User: The target is a HIT domain-containing protein from Pseudomonadota: MFKLNNRIEQDSFLVKEYNNFQIRIMDVSEVFWVILIPTKINLVELSDLDINERNYLLNFIIELGDFLKSKGRYDKTNIGMLGNVVSQLHLHLVLRKKSDPAWPSPVWGYNFKIKIDENSKTNRSNLILQFSKKYLKFYKNKIT
The starting binder is a nanobody: EVQLVESGGGLVQAGGSLRLSCVASGITRIARFMAWYRQPPGNERDWVATIALAGTAYADSVKGRFTVSRDNAKNTLYLQMNSLEPEDTATYYCWDGIRDIWGQGTLVTVSS

Folding the sequences together gives this model.
């Protein structure tokens, strides 16, 4: 049975769970920070996913990043994985502004001080859901 | 301001072909996630075809007859429609799936 890592659960909010992955937003006001967690058990590295699962996740996160960037005044998307602290496989998508407090450094290791408020949480969640609904409709039709 | 303008519609005999174009303006590059929809007279808007980073997808009613493609140098999305049937009669709309914007449509009429 899949179990979300406690640190991820404590540090983020669920936006949506699909059959094979969760989309969550980090509890950080200063940056729009999304994580994707494949819900298959015992995943640590991308190589633990088969090629179709990897391709799906990578294409999804790329296009989600493009969508979210288009909805705000963002300078860059950052996409990555680390896993040094939390080994459960999870992919990061971070919308960056030159004005954000970690710029130009990656967000990992930066001490963000402001928790997300309810308005931002709702707005960020709604944007993610708006894209995800249309992308999953496309993907469903592609595989059939 | 980003705008999508469809063209290439018209009257065509059943069995014929048309190529629709959707030109994007106000941007340097057309979105990677784009689609064609159509609205038959008196009906709701139906999905036709999508092009995305992962590839293309088609409604069952148009598979094998329609092809979606893009030309990034011209900021243009295309819909090649072959073996047209009267049931393909509709206003065809271009949709930018990243910006969630629509063109104003181009009418295709297929006569029997």
């Amino acid at each position: 049975m899949f179990k979300l890592n406690n640190r991820i659960e404590q540090d983020s909010f669920l936006v949506k769970e699909y059959n094979n992955f969760q989309i969550r937003i980090m509890d950080v006001s200063e940056v729009f920070w999304v994580i994707l967690i494949p819900t298959k058990i015992n995943l640590v590295e991308l190589s633990d996913l088969d090629i179709n699962e990897r391709n799906y996740l990578l294409n999804f996160i790329i296009e989600l990043g493009d969508f979210l960037k288009s909805k705000g005044r963002y300078d860059k998307t950052n996409i990555g994985m680390l896993g040094n602290v939390v080994s459960q496989l999870h992919l990061h998508l971070v919308l960056r502004k030159k004005s954000d407090p970690a710029w130009p450094s990656p967000v990992w290791g930066y001490n963000f001080k402001i928790k997300i408020d309810e308005n931002s949480k709702t707005n960020r969640s709604n944007l993610i859901l708006q894209f995800s609904k249309k992308y999953l409709k496309f993907y469903k039709n592609k595989i059939t | 301001e980003v705008q999508l303008v469809e063209s290439g519609g018209g009257l065509v005999q059943a069995g014929g072909s048309l190529r629709l174009s959707c030109v994007a303006s106000g941007i340097t590059r057309i979105a990677r996630f784009m689609a064609w929809y159509r609205q038959p007279p008196g009906n709701e808007r139906d999905w036709v075809a999508t092009i995305a980073l992962a590839g293309t997808a088609y409604a069952d009613s148009v598979k094998g007859r329609f092809t979606v493609s893009r030309d990034n140098a011209k900021n243009t999305l295309y819909l090649q429609m072959n073996s047209l049937e009267p049931e393909d009669t509709a206003t065809y709309y271009c949709w930018d799936g990243i910006r969630d914007i629509w063109g104003q449509g181009t009418l295709v009429t297929v006569s029997s």
How does it sit on the target?

Advisor: It lies against a mostly helical surface. With residues numbered sequentially, not by an antibody scheme, binder F33 in CDR1 nestles among target F131, K134, Y135 and F138. Binder T50, A52, A54 and A57 in CDR2 gather around target F138, while L53 meets target N59, I62 and E63. In CDR3, I98 rests on target D66 and F67, and W95 and D100 engage target K134. All structures and outcomes here come from computation, not experiment.

User: Call the best design at any point the template. What is the expected affinity change for the G55M, D100Y variant?

Advisor: A large decrease. Binder G55 only grazes target F138 and K142, while D100 forms a salt bridge with target K134. Tyrosine removes that negative charge and methionine adds bulk, so either could be responsible. The variant cannot be placed reliably, leaving its new contacts unknown.

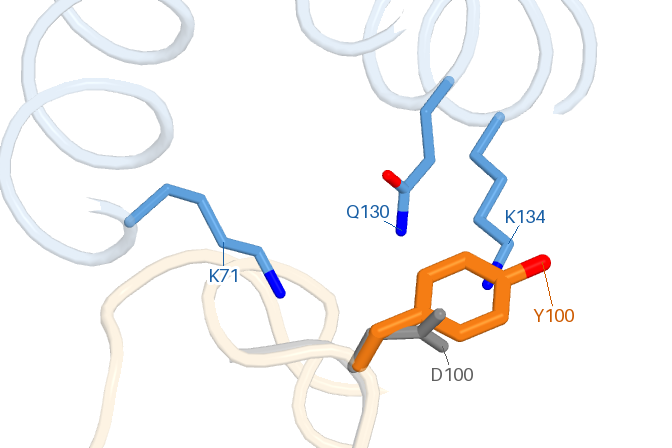
D100Y laid onto the earlier design's pose, with the old side chain gray, the new one orange and target K71, Q130 and K134 blue. Dashes in these pictures mark polar contacts in a single prediction; the discussion ignores those that don't recur across predictions.

User: Is L53V harmful or helpful?

Advisor: Harmful, according to the prediction. Binder L53 lies against target N59, I62 and E63, and its backbone hydrogen-bonds to E63. No dependable structure emerges with valine, but this shorter side chain, branched next to the backbone, probably cannot reach as far across the helix.

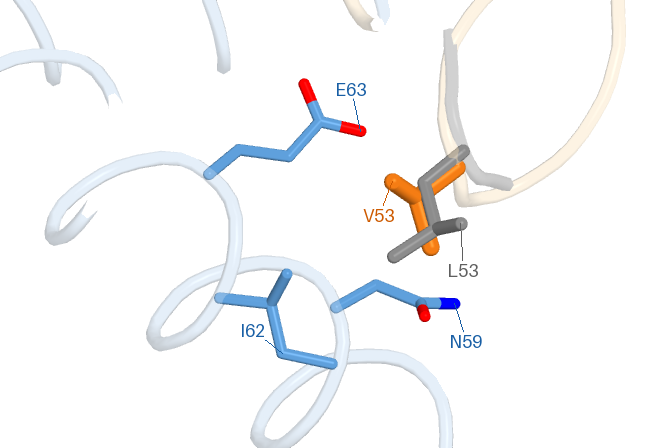
L53V beside target N59, I62 and E63.

User: Is L53F with I98V neutral as far as binding goes?

Advisor: No, it's predicted to be very detrimental. Phenylalanine puts a rigid ring where leucine fits against target I62. Valine shortens binder I98, which covers target D66 and F67 and hydrogen-bonds through its backbone to S70. Either fit might suffer, but the variant's placement is uncertain.

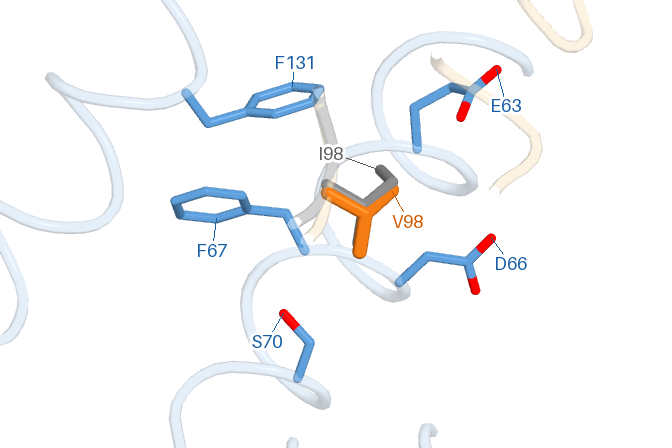
I98V beside target E63, D66, F67, S70 and F131.

User: What affinity change is expected for L53R?

Advisor: None to speak of, so the template keeps leucine. Arginine preserves contact with target I62 and E63 and adds salt bridges to E63 and D66, but gives up N59 and the backbone hydrogen bond. Elsewhere, among other shifts, binder D100 gains a salt bridge to target K71 and binder F33 loses target K134. The gains and losses seem to cancel.

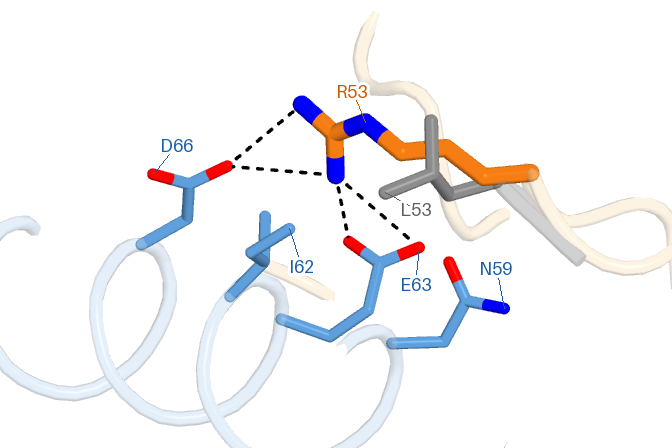
L53R beside target N59, I62, E63 and D66.

User: Does L53F with T56Y harm or help?

Advisor: It harms predicted binding. Binder T56 only brushes target F138 and K142, whereas L53 is well seated on target N59, I62 and E63. Both variants carrying F53 fare poorly, which casts suspicion on the ring, but neither isolates it or yields a trustworthy structure.

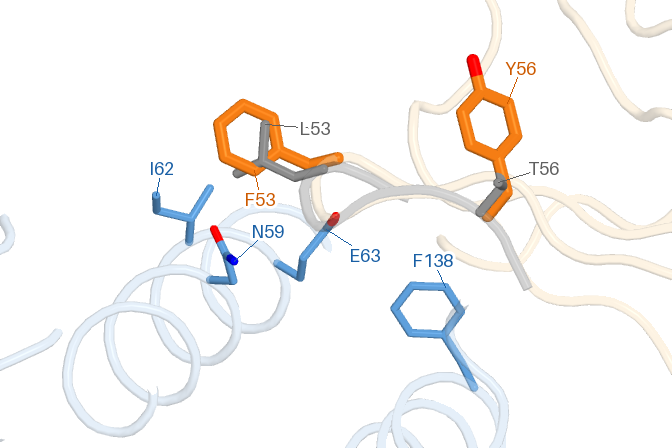
L53F and T56Y with target N59, I62, E63 and F138.

User: Is the combination of R32G, T56Y, A57L and I98F neutral?

Advisor: No, it's computed to be strongly detrimental, with no clear binding position. Binder R32 loses its positive charge near target E63 and D66, which it only skims. The other changes enlarge residues facing target F138 or F67. Crowding is plausible, though no single change can be blamed.

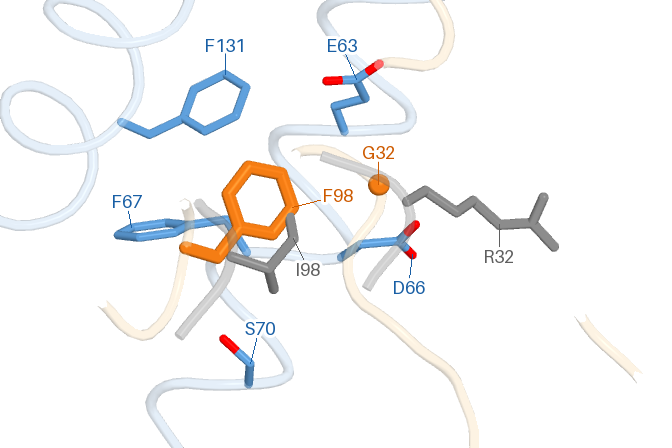
I98F and R32G with target E63, D66, F67, S70 and F131.

User: What is the expected affinity change for G97D?

Advisor: A decrease. Binder G97 makes only glancing contact with target F67, so its contacts explain little, and the variant's are unresolved. Glycine may permit a CDR3 shape that aspartate disfavors, or there may be no room for a charged side chain.

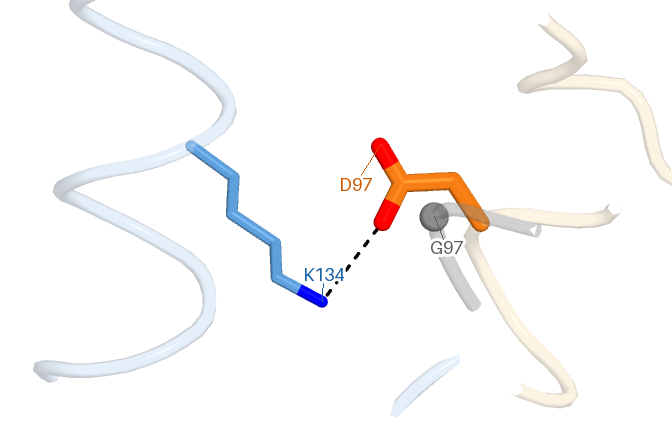
G97D beside target K134.

User: Is F33L with A57M harmful or helpful?

Advisor: Very harmful, the prediction suggests. Binder F33 sits among target F131, K134, Y135 and F138, a largely aromatic patch that leucine may fill less well. Methionine also needs more room than binder A57 does against target F138, N141 and K142. Without a reliable structure, both explanations remain inferences.

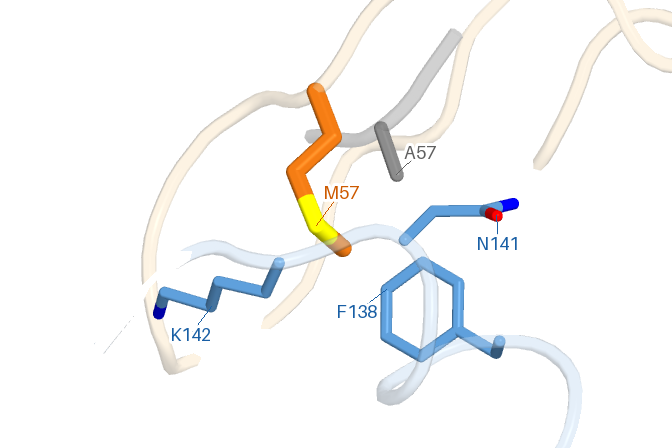
A57M beside target F138, N141 and K142.

User: Is A54V a neutral change?

Advisor: No, it's detrimental to predicted binding, and the starting design remains the template. The methyl group of binder A54 lies between target N59 and F138. Valine's contacts cannot be established, but the result suggests a gap too tight for a branched side chain.

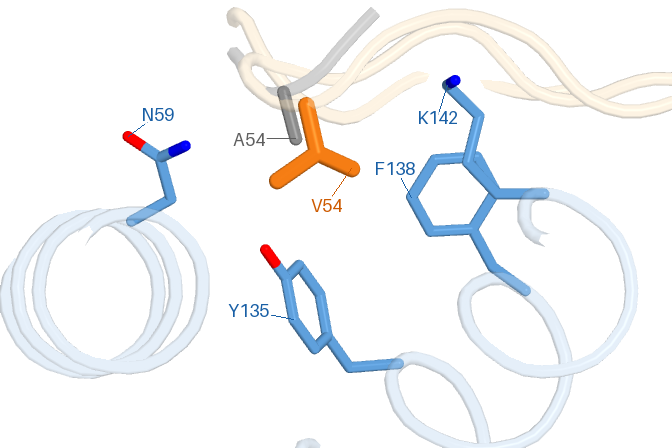
A54V beside target N59, Y135, F138 and K142.

User: What is the expected affinity change for the A54G, D100E variant?

Advisor: A large increase, and it becomes the template. Binder E100 keeps the salt bridge to target K134, adds one to K71, hydrogen-bonds to Q130 and leans on F67. Glutamate's extra methylene appears to bring the same charge within reach of more partners. Binder G54 now only skims target N59, E63, Y135 and F138, perhaps easing a tight fit. The contacts point toward glutamate, but the two changes are not separated.

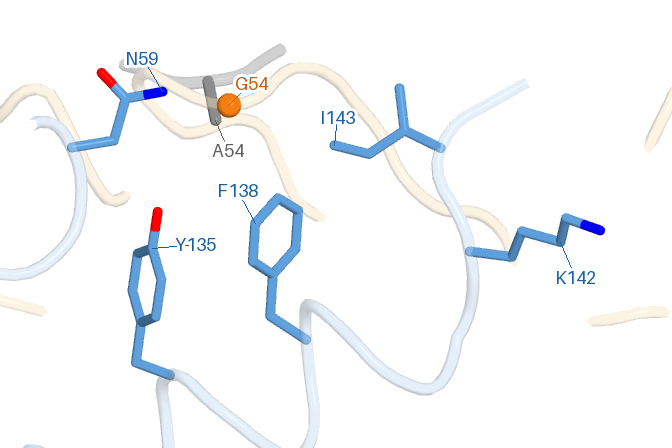
A54G beside target N59, Y135, F138, K142 and I143.

User: Are F33S, T50V, L53Q and G55R together harmful or helpful?

Advisor: Very harmful, as modelled, and no convincing complex emerges. Serine removes the binder's ring from target F131, K134 and F138, while glutamine brings a polar group toward target I62. Near target F138, binder T50 loses its hydroxyl and G55 gains a long, charged side chain. Lost hydrophobic contact is a likely contributor.

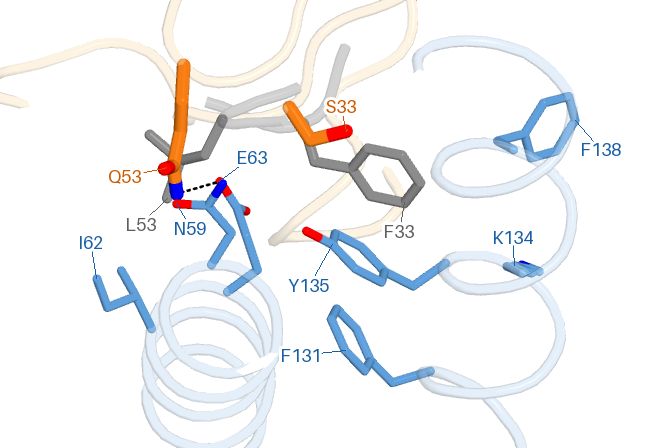
L53Q and F33S with target N59, I62, E63, F131, K134, Y135 and F138.

User: Is G55I with A57Q neutral for binding?

Advisor: No, it's expected to be highly detrimental. In the template, binder G55 just reaches target F138, and A57 rests against target F138, N141 and K142. The variant's arrangement is uncertain, but the added bulk may keep CDR2 from lying close.

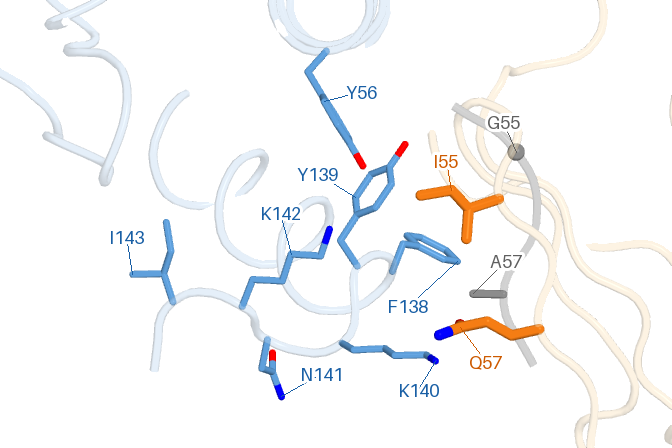
A57Q and G55I with target Y56, F138, Y139, K140, N141, K142 and I143.

User: How is affinity expected to change with G54M and G55Y?

Advisor: It drops sharply, despite new contacts. Where the glycines hardly meet the target, binder M54 touches target N55 and N59, and binder Y55 lies against target Y135 and Y139, hydrogen-bonding to the Y135 backbone. Binder F33 and W47 gain target Y135 and F138 respectively, but binder A52 loses F138, and W47 and A57 lose target N141. The large side chains may displace the loop at a cost their contacts cannot repay.

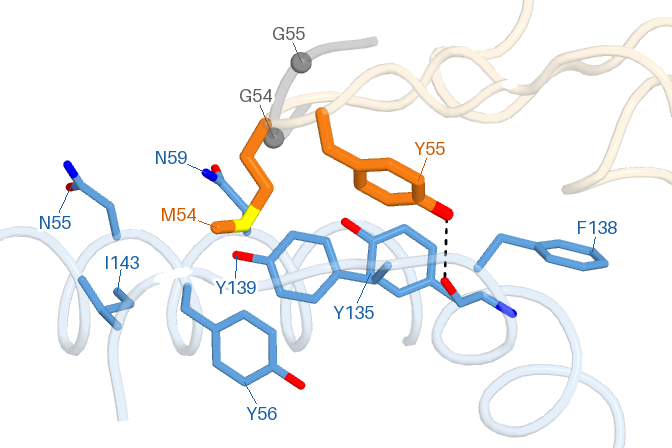
G54M and G55Y with target N55, Y56, N59, Y135, F138, Y139 and I143.

User: Is A57V harmful or helpful?

Advisor: Helpful, by the prediction, so it joins the template. Binder residue 57 trades target F138, N141 and K142 for Y139, which binder T50 now meets too. Binder F33 gains target Y135, W47 moves from target N141 to F138, and A52 loses F138. Those last shifts also occur with G54M and G55Y, so the likelier explanation is a compact hydrophobic fit against the Y139 ring.

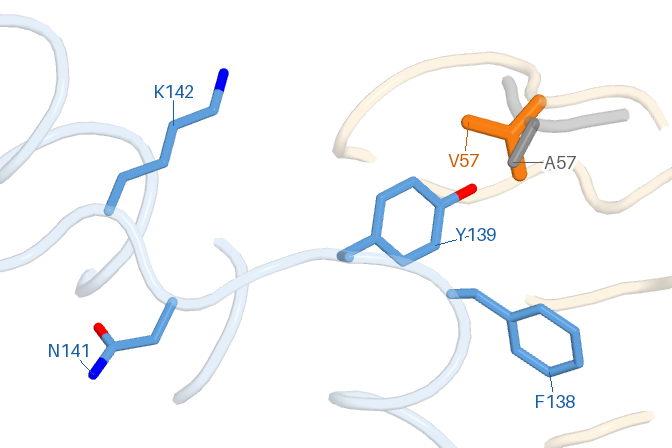
A57V beside target F138, Y139, N141 and K142.

User: Is the combination of T28D, I30R, A31L and T56P neutral?

Advisor: No, it's predicted to be beneficial, and all four enter the template. None of these binder positions holds a steady target contact before or after, so direct contacts don't explain the gain. Proline might stiffen CDR2 and the others might reshape CDR1, but neither effect is isolated.

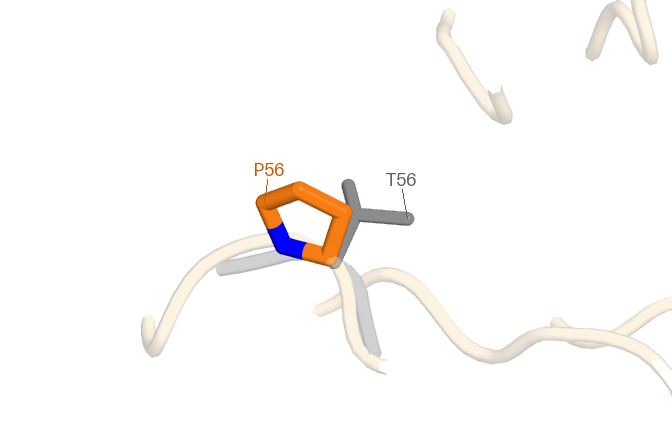
T56P, with no target residue close enough to be drawn.

User: Which design comes out best overall?

Advisor: The one carrying T28D, I30R, A31L, A54G, T56P, A57V and D100E. It is predicted to bind far better than the start, with a confidently modelled interface: EVQLVESGGGLVQAGGSLRLSCVASGIDRRLRFMAWYRQPPGNERDWVATIALGGPVYADSVKGRFTVSRDNAKNTLYLQMNSLEPEDTATYYCWDGIREIWGQGTLVTVSS

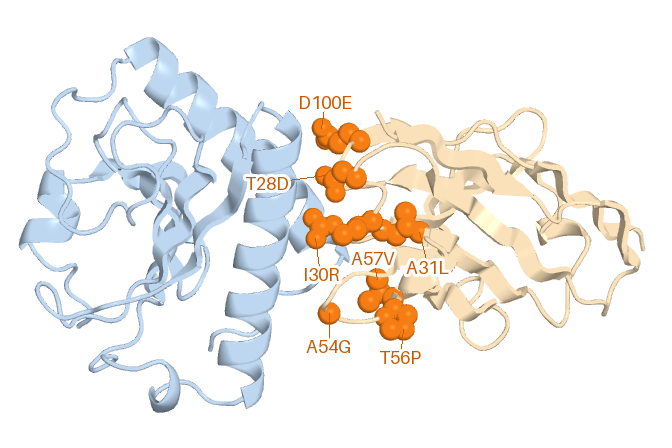
The whole final complex, with the target pale blue, the binder pale orange and side chains that differ from the start as orange spheres.

User: What does this target want from a binder?

Advisor: The predictions favor hydrophobic contact bordered by complementary charges. On the aromatic patch, that means binder F33 among target F131, Y135 and F138, W47 and T50 against F138, and a compact valine at 57 against target Y139. On the neighboring helix, binder L53 covers target I62 and I98 covers F67. Arginine is tolerated at 53 without gain.

For charge, they favor a long acidic side chain at binder 100, reaching target K71 and K134. The final model also sets binder W95 against K134 and pairs binder R32 with target D66. Glycine is favored at binder 54, 55 and 97, with the backbones of the latter two hydrogen-bonding to target Y139 and K134 respectively.

The clearest things to avoid are valine at 53 or 54 and aspartate at 97, each of which lowers predicted binding alone. Bulk at 55, long side chains at 57 and replacements for F33 or I98 also look unfavorable, though that evidence comes only from combined changes.